# An antibody Fv against a pyridoxamine 5'-phosphate oxidase domain

The target was a pyridoxamine 5'-phosphate oxidase N-terminal domain-containing protein from Chloroflexota.

Target sequence: MKEEHKPVNSIFIKFDPEKREQITALLDQPVLARLATANPKTYQPHVVPLWYRWDGESVWISGFSSTRKFRELIANPKCAILIEPANPKESKIQGILFEGAADIIREDRALVIEKATQIYLRYLGEAGTQETEPQSWIHDPENLVAKLKPTKVFAW

Starting Fv, numbered sequentially along each chain: VH: EVQLVQSGAEVKKPGSSVKVSCKASGGTSKRLAINWVRQAPGQGLEWMGGINTVFGTLNYAQKFQGRVTITADESTSTAYMELSSLRSEDTAVYFCARSSLMNDTRFDIWGQGTMVTVSS VL: QSVLTQPPSASGTPGLRVTISCSGSSSNTDLYGVNWYQHLPGTAPKLLIHSDDRRASGVPDRFSGSKSGTSASLAISGLQSEDEADYYCAAALDDTDDIVFGGGTKLTVL

Folding the sequences together gives this model.
């Protein structure tokens, strides 16, 4: 099998091809991510679970601007996202940690709806995403998306 | 349309416990985001805590930490609130309220309330 | 004692406008995701306003909400006798995950 030469800027280039495949397999699983933020006044760390989608380059997350995690992320975009397997006994990768600064997207409503819908499809499926309540969350004026293009990755 | 139906009124002695149920019906999702709010006679609304089964989160108001236990059973779409070491000051109407699975600050659907009377 | 301060009572004249205030316990306490509830004693509370200024489904447009970072206001125009009720604000504060209610305002329509 001939490997394609990836352009520069693959965050996974430091891992061998087998480990990259295992990382990608974990990122395809609809497991919970853990978002780490910090209180902008006290520096107190805050870590919470949420839904996510890896698009091959960036981690996408979505939620409401009034929640503590997004209030903190808006004030301080530096964050970390940890992803762990649902069943550690059946996974070669025990964790993936992304670090960087998030881009907050609130005003481009079409992009918010598109990216939030892609996240919801992973966890609710097509039928679940189209139900009245998930649609109301996707379109809620408080709903935002954040895009983390990581500057550091760790995998073990 | 989603409705929340709570268990019936209870009379309890000081020092005992009470467990109030809150069943969600009329929705298609088994996932729950349920908060508990009480109102003592002549008093305002007081948040006690909440549970979100989508993210597995559980929060208690500081005042009730150690005395309140909130649980949920997705298979029956039912949440429970248990308050232990009851005192006469715990006499109140206890409401369950649904929040958005994505925003825990907005209570859009409320149960009918459960009167709990604590008397000796 | 509530960290969100509301006046304990308010009154208004039918057909006119009344406002009910809600503020954090200090001038630098920001409010997040302000909601307003109407509560008729003996019934369940009803969501009127969410997200600071958005009316919940089925709520008449004579109810409106507004927020500046440290305080919020509920306004009722064209006041009607059935608006006589208790009104509660609720929000997250800038240093908490918890939902806090204001102390409530008893509105009398005269």
């Amino acid at each position: 099998m001939k490997e394609e030469h990836k352009p520069v800027n693959s965050i996974f280039i430091k891992f061998d091809p087998e480990k990259r495949e295992q990382i990608t397999a974990l990122l395809d699983q609809p497991v919970l991510a853990r978002l780490a933020t910090a209180n902008p006044k006290t520096y107190q760390p805050h870590v919470v679970p949420l839904w996510y989608r890896w698009d091959g380059e960036s981690v996408w997350i979505s939620g409401f601007s009034s929640t503590r995690k997004f209030r903190e992320l808006i004030a301080n975009p530096k964050c970390a996202i940890l992803i762990e397997p649902a069943n550690p006994k059946e996974s070669k990768i025990q964790g993936i940690l992304f670090e960087g600064a998030a881009d907050i997207i609130r005003e481009d409503r079409a992009l918010v709806i598109e990216k939030a819908t892609q996240i919801y499809l992973r966890y609710l499926g097509e039928a679940g995403t189209q139900e009245t309540e998930p649609q109301s969350w996707i379109h809620d004026p408080e709903n935002l998306v954040a895009k983390l293009k990581p500057t550091k990755v760790f995998a073990w | 349309e989603v409705q929340l139906v709570q268990s019936g009124a209870e009379v309890k002695k000081p020092g005992s416990s009470v467990k109030v149920s809150c069943k969600a019906s009329g929705g298609t999702s088994k996932r729950l985001a349920i908060n508990w709010v009480r109102q003592a006679p002549g008093q305002g609304l007081e948040w006690m805590g909440g549970i979100n089964t989508v993210f597995g989160t559980l929060n208690y108001a500081q005042k009730f930490q150690g005395r309140v236990t909130i649980t949920a059973d997705e298979s029956t779409s039912t949440a429970y609130m248990e308050l232990s070491s009851l005192r006469s000051e715990d006499t109140a109407v206890y409401f369950c309220a649904r929040s958005s699975l994505m925003n825990d600050t907005r209570f859009d659907i409320w149960g009918q309330g459960t009167m709990v009377t604590v008397s000796s | 004692q509530s960290v969100l301060t509301q006046p304990p009572s308010a009154s208004g004249t039918p057909g006119l406008r009344v406002t009910i205030s809600c503020s954090g316990s200090s001038s630098n306490t920001d409010l997040y995701g302000v909601n307003w509830y109407q509560h008729l004693p003996g019934t369940a509370p009803k969501l009127l306003i969410h997200s600071d200024d958005r009316r919940a489904s089925g709520v008449p447009d004579r109810f409106s909400g507004s927020k500046s970072g440290t305080s919020a206001s509920l306004a009722i125009s064209g006041l009607q006798s059935e608006d006589e009720a208790d009104y509660y604000c609720a929000a997250a504060l800038d240093d908490t995950d918890d939902i806090v209610f204001g102390g409530g305002t008893k509105l009398t329509v005269l």

All structures and binding effects described here were computed, and none was measured.

## The heavy-chain loops and their light-chain neighbours

With heavy Phe55 to Met and heavy Arg98 to Ala, the binder's predicted hold on the target loosened greatly. In the starting design, the first incumbent, heavy Phe55 in CDR-H2 lay against a hydrophobic patch of target Leu32, Pro49, Leu50 and Trp51. Heavy Arg98 in CDR-H3 formed a salt bridge with target Glu133. The mutant could not be placed reliably, so losing the ring, the charge or both may have been responsible.

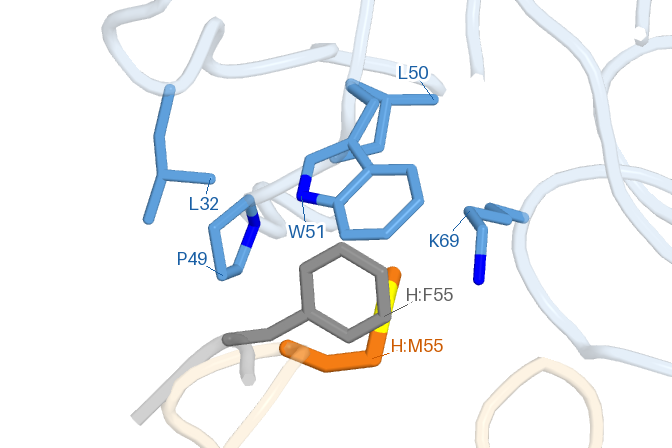
Heavy Phe55 to Met, laid onto the earlier pose, with the old side chain gray, the new one orange and target Leu32, Pro49, Leu50, Trp51 and Lys69 blue. The close-ups each come from a single predicted structure, whose polar contacts are dashed; some don't hold up in repeat predictions, and the text doesn't count them.

The next design, combining heavy Phe55 to Val, light Asn28 to Asp and light Leu93 to Asp, amounted to a large predicted loss for binding. Within the hydrophobic patch, the short valine reached only target Pro49. Light Asn28 had grazed target Lys41 and light Leu93 had made a backbone hydrogen bond with target Arg71, but neither aspartate held a steady contact. The salt bridge from light Asp94 to target Lys41 also went, suggesting damage on both chains.

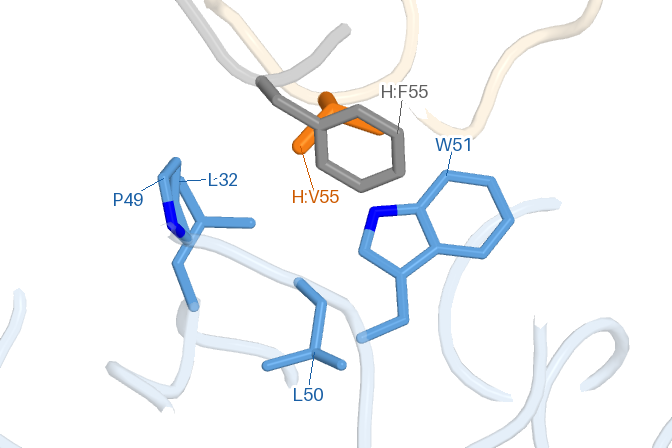
Heavy Phe55 to Val, beside target Leu32, Pro49, Leu50 and Trp51.

In terms of predicted binding, heavy Thr28 to Leu, heavy Ser100 to Arg and light Thr96 to Asn were a step backward from the incumbent. The leucine traded a hydrogen bond to target Glu131 for packing against target Leu124, Pro134 and Trp137. Where serine had hydrogen-bonded to target Trp137, arginine lay against target Phe64 and Trp137 and paired with target Asp140. However, the pose shifted, light position 96 lost its backbone bond with target Arg71, and heavy Met102 left target Phe64. Such losses may have outweighed the gains.

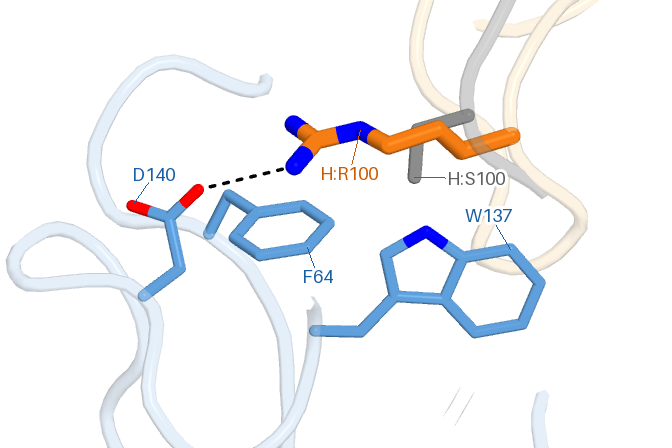
Heavy Ser100 to Arg, beside target Phe64, Trp137 and Asp140.

Consider heavy Phe55 to Val, heavy Arg98 to Gly and heavy Arg106 to Gln. Relative to the incumbent, computed affinity was sharply lowered. The mutations removed the aromatic ring along with the arginines that had paired with target Glu133, Asp140 and Glu142. No dependable pose emerged, but withdrawing positive charge from so acidic a surface was plausibly part of the cost.

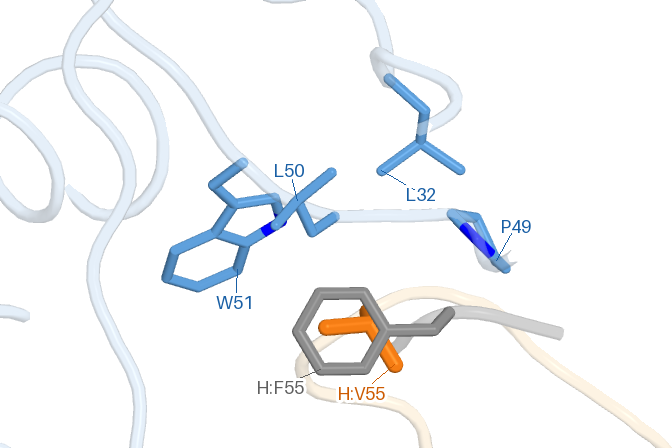
Heavy Phe55 to Val, with target Leu32, Pro49, Leu50 and Trp51.

With heavy Ser100 to Gln, light Arg54 to Gln and light Asp97 to Glu in place, the Fv was expected to bind far worse than the incumbent. Heavy Gln100 exchanged serine's hydrogen bond for packing against target Phe64 and Trp137. Light Glu97 kept the aspartate's contact with target Arg68, adding a salt bridge there and a hydrogen bond to target His46. Yet light position 54 left target Pro141, the pose shifted, and heavy Met102 lost target Phe64 and Tyr120. The contacts did not clearly explain so large a decline.

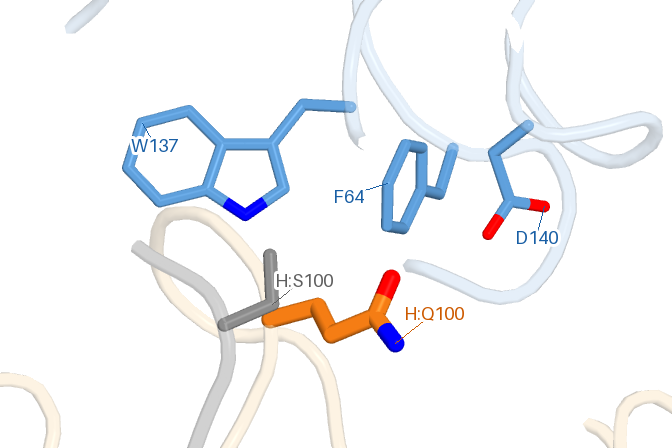
Heavy Ser100 to Gln, beside target Phe64, Trp137 and Asp140.

With heavy Thr28 to Tyr, heavy Phe55 to Ile and light Tyr32 to Asp, the predicted hold on the target became far looser. Isoleucine, like valine, reached only target Pro49, suggesting that hydrophobicity could not replace the breadth of a ring. The new heavy tyrosine met target Leu124 instead of bonding to target Glu131. Light Tyr32 had rested on target Ser66 and Arg71, whereas aspartate merely brushed target Ser65 and Ser66.

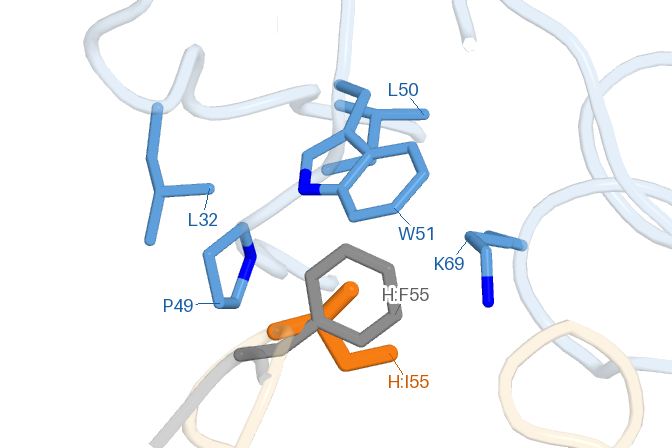
Heavy Phe55 to Ile, beside target Leu32, Pro49, Leu50, Trp51 and Lys69.

Heavy Phe55 to His with light Gly33 to Arg represented a large loss for modelled binding. Histidine offered the hydrophobic patch a smaller, more polar ring. Arginine added bulk where glycine had only skirted target Ser66 and Glu142. Either could have disrupted the fit, and without a trustworthy pose the cause remained open.

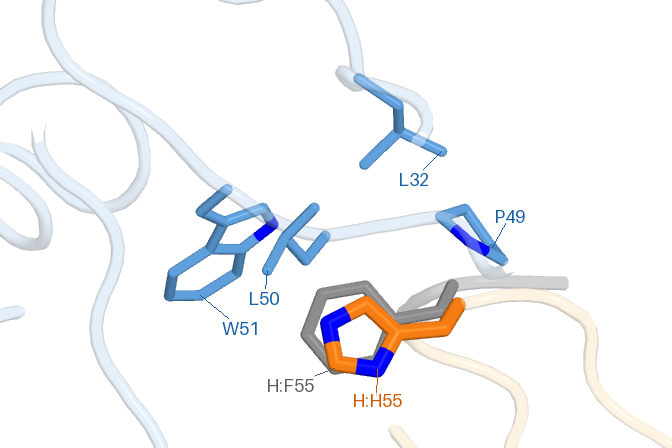
Heavy Phe55 to His, beside target Leu32, Pro49, Leu50 and Trp51.

## CDR-L3 and CDR-H3

In terms of predicted binding, light Asp94 to Glu with light Asp97 to Pro fell behind the incumbent, still the starting design. Position 94 exchanged its salt bridge with target Lys41 for a hydrogen bond to target Asn39 and a backbone bond with target Arg68. Proline gave up the aspartate's packing against target Arg68, and light Thr96 lost its backbone bond with target Arg71. The lost charge pairing, or a loop reshaped by proline, could have accounted for this.

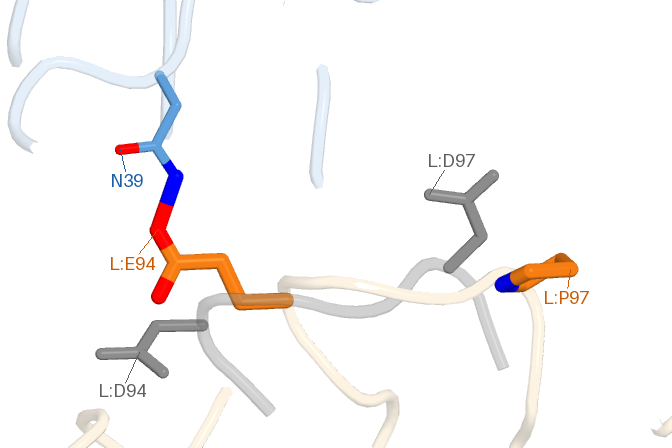
Light Asp94 to Glu and light Asp97 to Pro near target Asn39, with the old binder laid onto the new pose.

Consider next heavy Asn103 to Met with light Thr96 to Asp. Computed affinity stayed about level with that of the incumbent, which was retained. Heavy Asn103 had touched target Phe64 and hydrogen-bonded to target Glu142, while methionine found no lasting partner. Light position 96 went from a backbone bond with target Arg71 to a glancing contact. Those interactions thus appeared dispensable, unless the mutations offset each other.

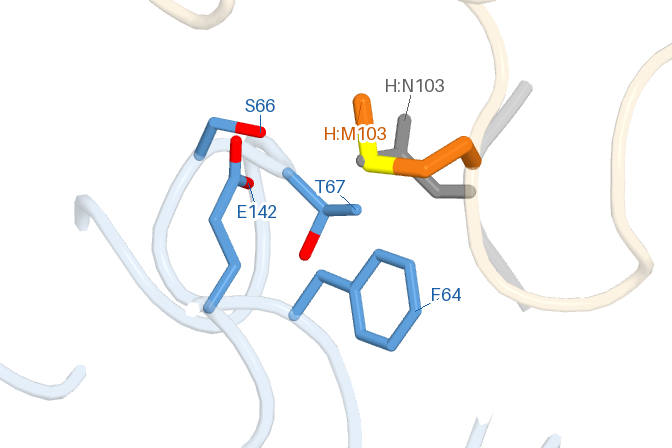
Heavy Asn103 to Met, with target Phe64, Ser66, Thr67 and Glu142.

With heavy Ser100 to His and light Ala92 to Glu in place, the Fv was expected to bind better, and this design became the incumbent. Histidine replaced the hydrogen bond to target Trp137 with packing against target Phe64 and Trp137, while light position 92 moved its faint contact from target Arg71 to Arg68. The pose shifted: light Ser51 bonded to target Ser66, light Asp52 paired with target Arg71, and light Arg54 paired with target Asp140. Heavy Arg106 lost its salt bridges, and heavy Met102 left target Tyr120.

Arginine and glutamine at heavy position 100 had reached the same aromatic residues in losing designs, so that contact alone did not explain the gain. The compact ring may have fitted better, or the accompanying mutations may have decided the outcomes.

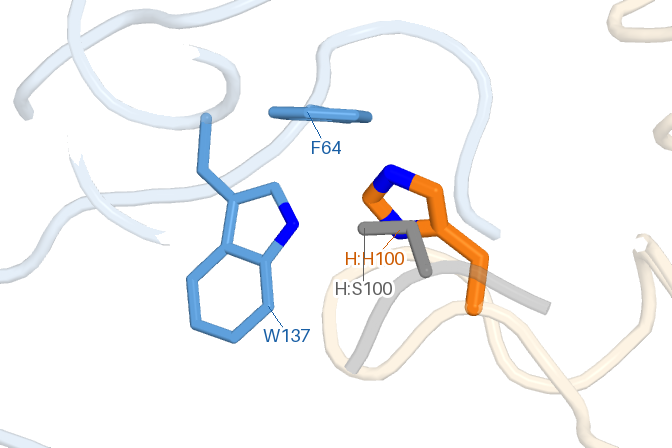
Heavy Ser100 to His, beside target Phe64 and Trp137.

## CDR-L1 and the heavy-chain contacts near target Trp137

With light Tyr32 to Gly and light Gly33 to Val, the predicted hold loosened relative to the new incumbent. Tyrosine had lain against target Arg71, which glycine scarcely reached. Valine firmed up a faint contact with target Ser66, but light Ser51 lost its bond to that residue and light Asp52 its salt bridge with target Arg71. New heavy-chain contacts, including Met102 against target Trp51, apparently did not compensate.

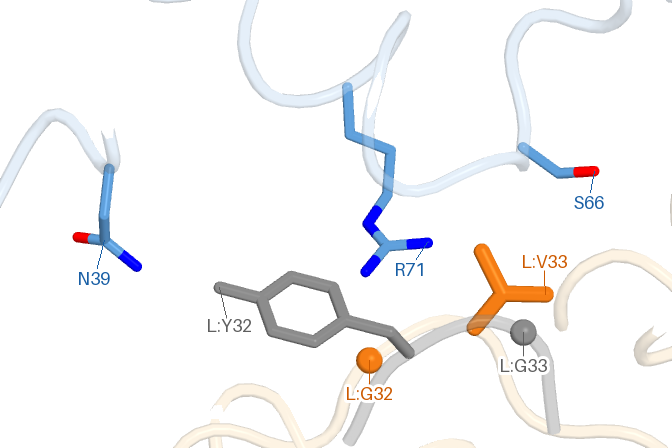
Light Tyr32 to Gly and light Gly33 to Val, with target Asn39, Ser66 and Arg71.

Heavy Arg98 to Gln with light Tyr32 to Asp came out as a predicted loss for binding. Neutral glutamine gave up the salt bridge with target Glu133. The aspartate still touched target Arg71, but light Asp52 no longer paired with that arginine, and light Asp94 sat near the like-charged target Glu72. Poorer charge matching on both chains was a reasonable explanation.

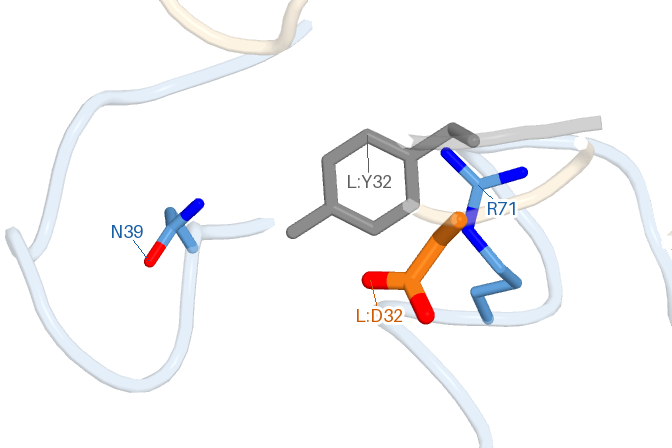
Light Tyr32 to Asp, with target Asn39 and Arg71.

In terms of modelled binding, light Tyr32 to Ala with light Gly33 to Val was a step down from the incumbent. Alanine only grazed target Arg71. Although valine settled against target Ser66 and Arg71, the salt bridge from light Asp52 again disappeared. Neighbouring bulk seemed a poor substitute for the tyrosine ring, though valine might have carried a cost of its own.

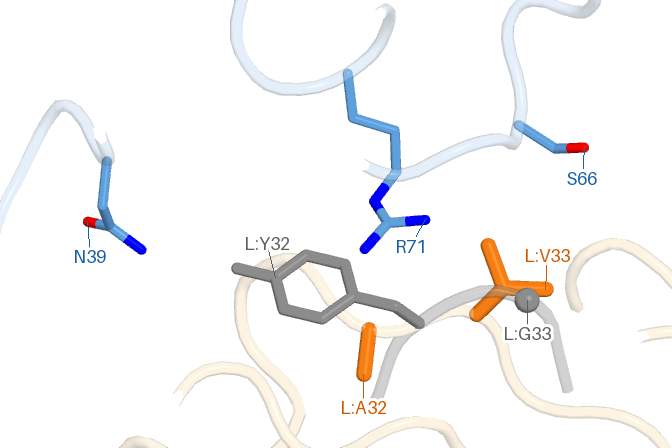
Light Tyr32 to Ala and light Gly33 to Val, with target Asn39, Ser66 and Arg71.

Consider heavy Thr28 to Asn, heavy Leu101 to Ile and light Gly33 to Ser. Predicted affinity rose, and all three mutations passed into a new incumbent. Heavy position 28 let go of target Glu131, isoleucine kept leucine's contact with target Trp137, and serine rested on target Ser66, which glycine had only brushed. Heavy Phe55 lost target Leu32, but heavy Arg31 gained a salt bridge with target Glu133 and packing against target Pro134 and Trp137. Recruiting that arginine may have supplied the gain, though no single mutation could be credited.

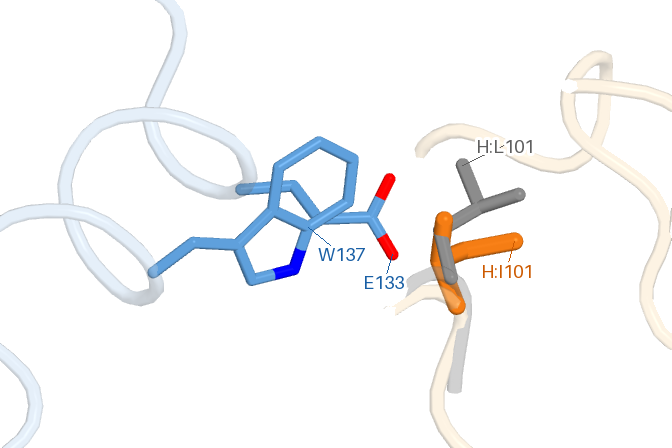
Heavy Leu101 to Ile, beside target Glu133 and Trp137.

With light Leu31 to Val, light Ser33 to Val and light Asp94 to Tyr in place, the Fv was expected to bind worse than the incumbent. Light position 31, previously without a steady partner, grazed target Arg71, and position 33 stayed against target Ser66. Where aspartate had brushed target Asn39, the new tyrosine lay against target Arg68 and made a backbone bond with it. Light Tyr32, however, lost its hydrogen bond to target Asn39 and its packing against target Glu72, which perhaps cost more than was gained.

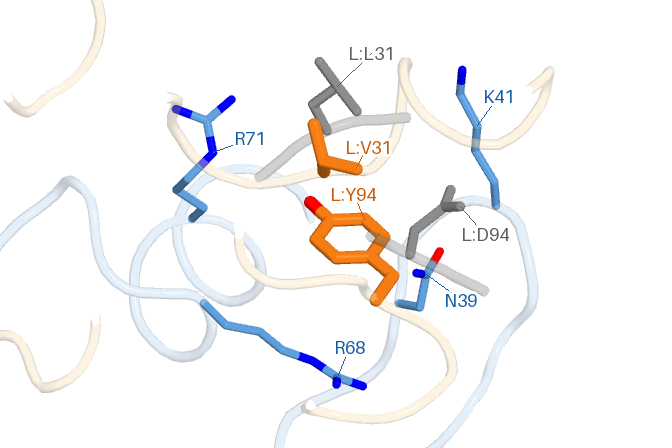
Light Asp94 to Tyr and light Leu31 to Val, with target Asn39, Lys41, Arg68 and Arg71.

## The whole interface

The best design carried heavy Thr28 to Asn, Ser100 to His and Leu101 to Ile, with light Gly33 to Ser and Ala92 to Glu. It was predicted to bind far better than the start, and its interface was modelled with confidence.

Final Fv: VH: EVQLVQSGAEVKKPGSSVKVSCKASGGNSKRLAINWVRQAPGQGLEWMGGINTVFGTLNYAQKFQGRVTITADESTSTAYMELSSLRSEDTAVYFCARSHIMNDTRFDIWGQGTMVTVSS VL: QSVLTQPPSASGTPGLRVTISCSGSSSNTDLYSVNWYQHLPGTAPKLLIHSDDRRASGVPDRFSGSKSGTSASLAISGLQSEDEADYYCAAELDDTDDIVFGGGTKLTVL

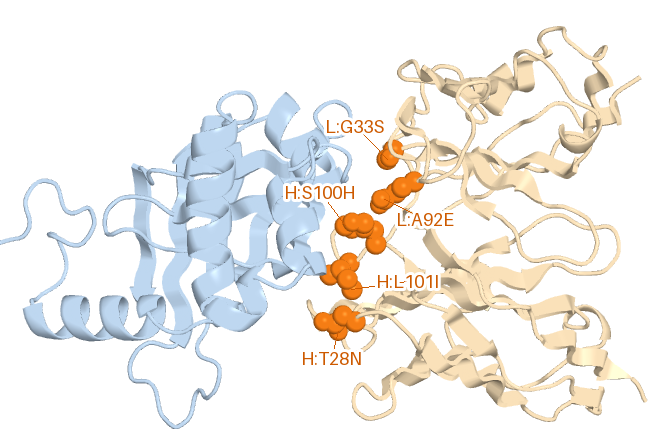
The final complex, with the target pale blue, the binder pale orange and the side chains that differ from the start as orange spheres.

The predictions favored phenylalanine at heavy position 55 against target Leu50 and Trp51, and heavy His100, Ile101 and Met102 on the aromatic surface of target Phe64 and Trp137. They also favored matched charges. Heavy Lys30, Arg31 and Arg98 faced target Glu131 and Glu133, and light Arg54 faced target Asp140 and Glu142. Light Asp30, Asp52 and Glu92 paired with target Lys41, Arg71 and Arg68, respectively. In CDR-L1, the preferred residues were Tyr32, able both to pack against target arginines and to hydrogen-bond to target Asn39 and Glu72, and a small serine at position 33.

The predictions disfavored every design that replaced heavy Phe55, heavy Arg98 or light Tyr32, or put valine or arginine at light position 33, although those mutations always came with others. New contacts were often not enough when established ones were lost.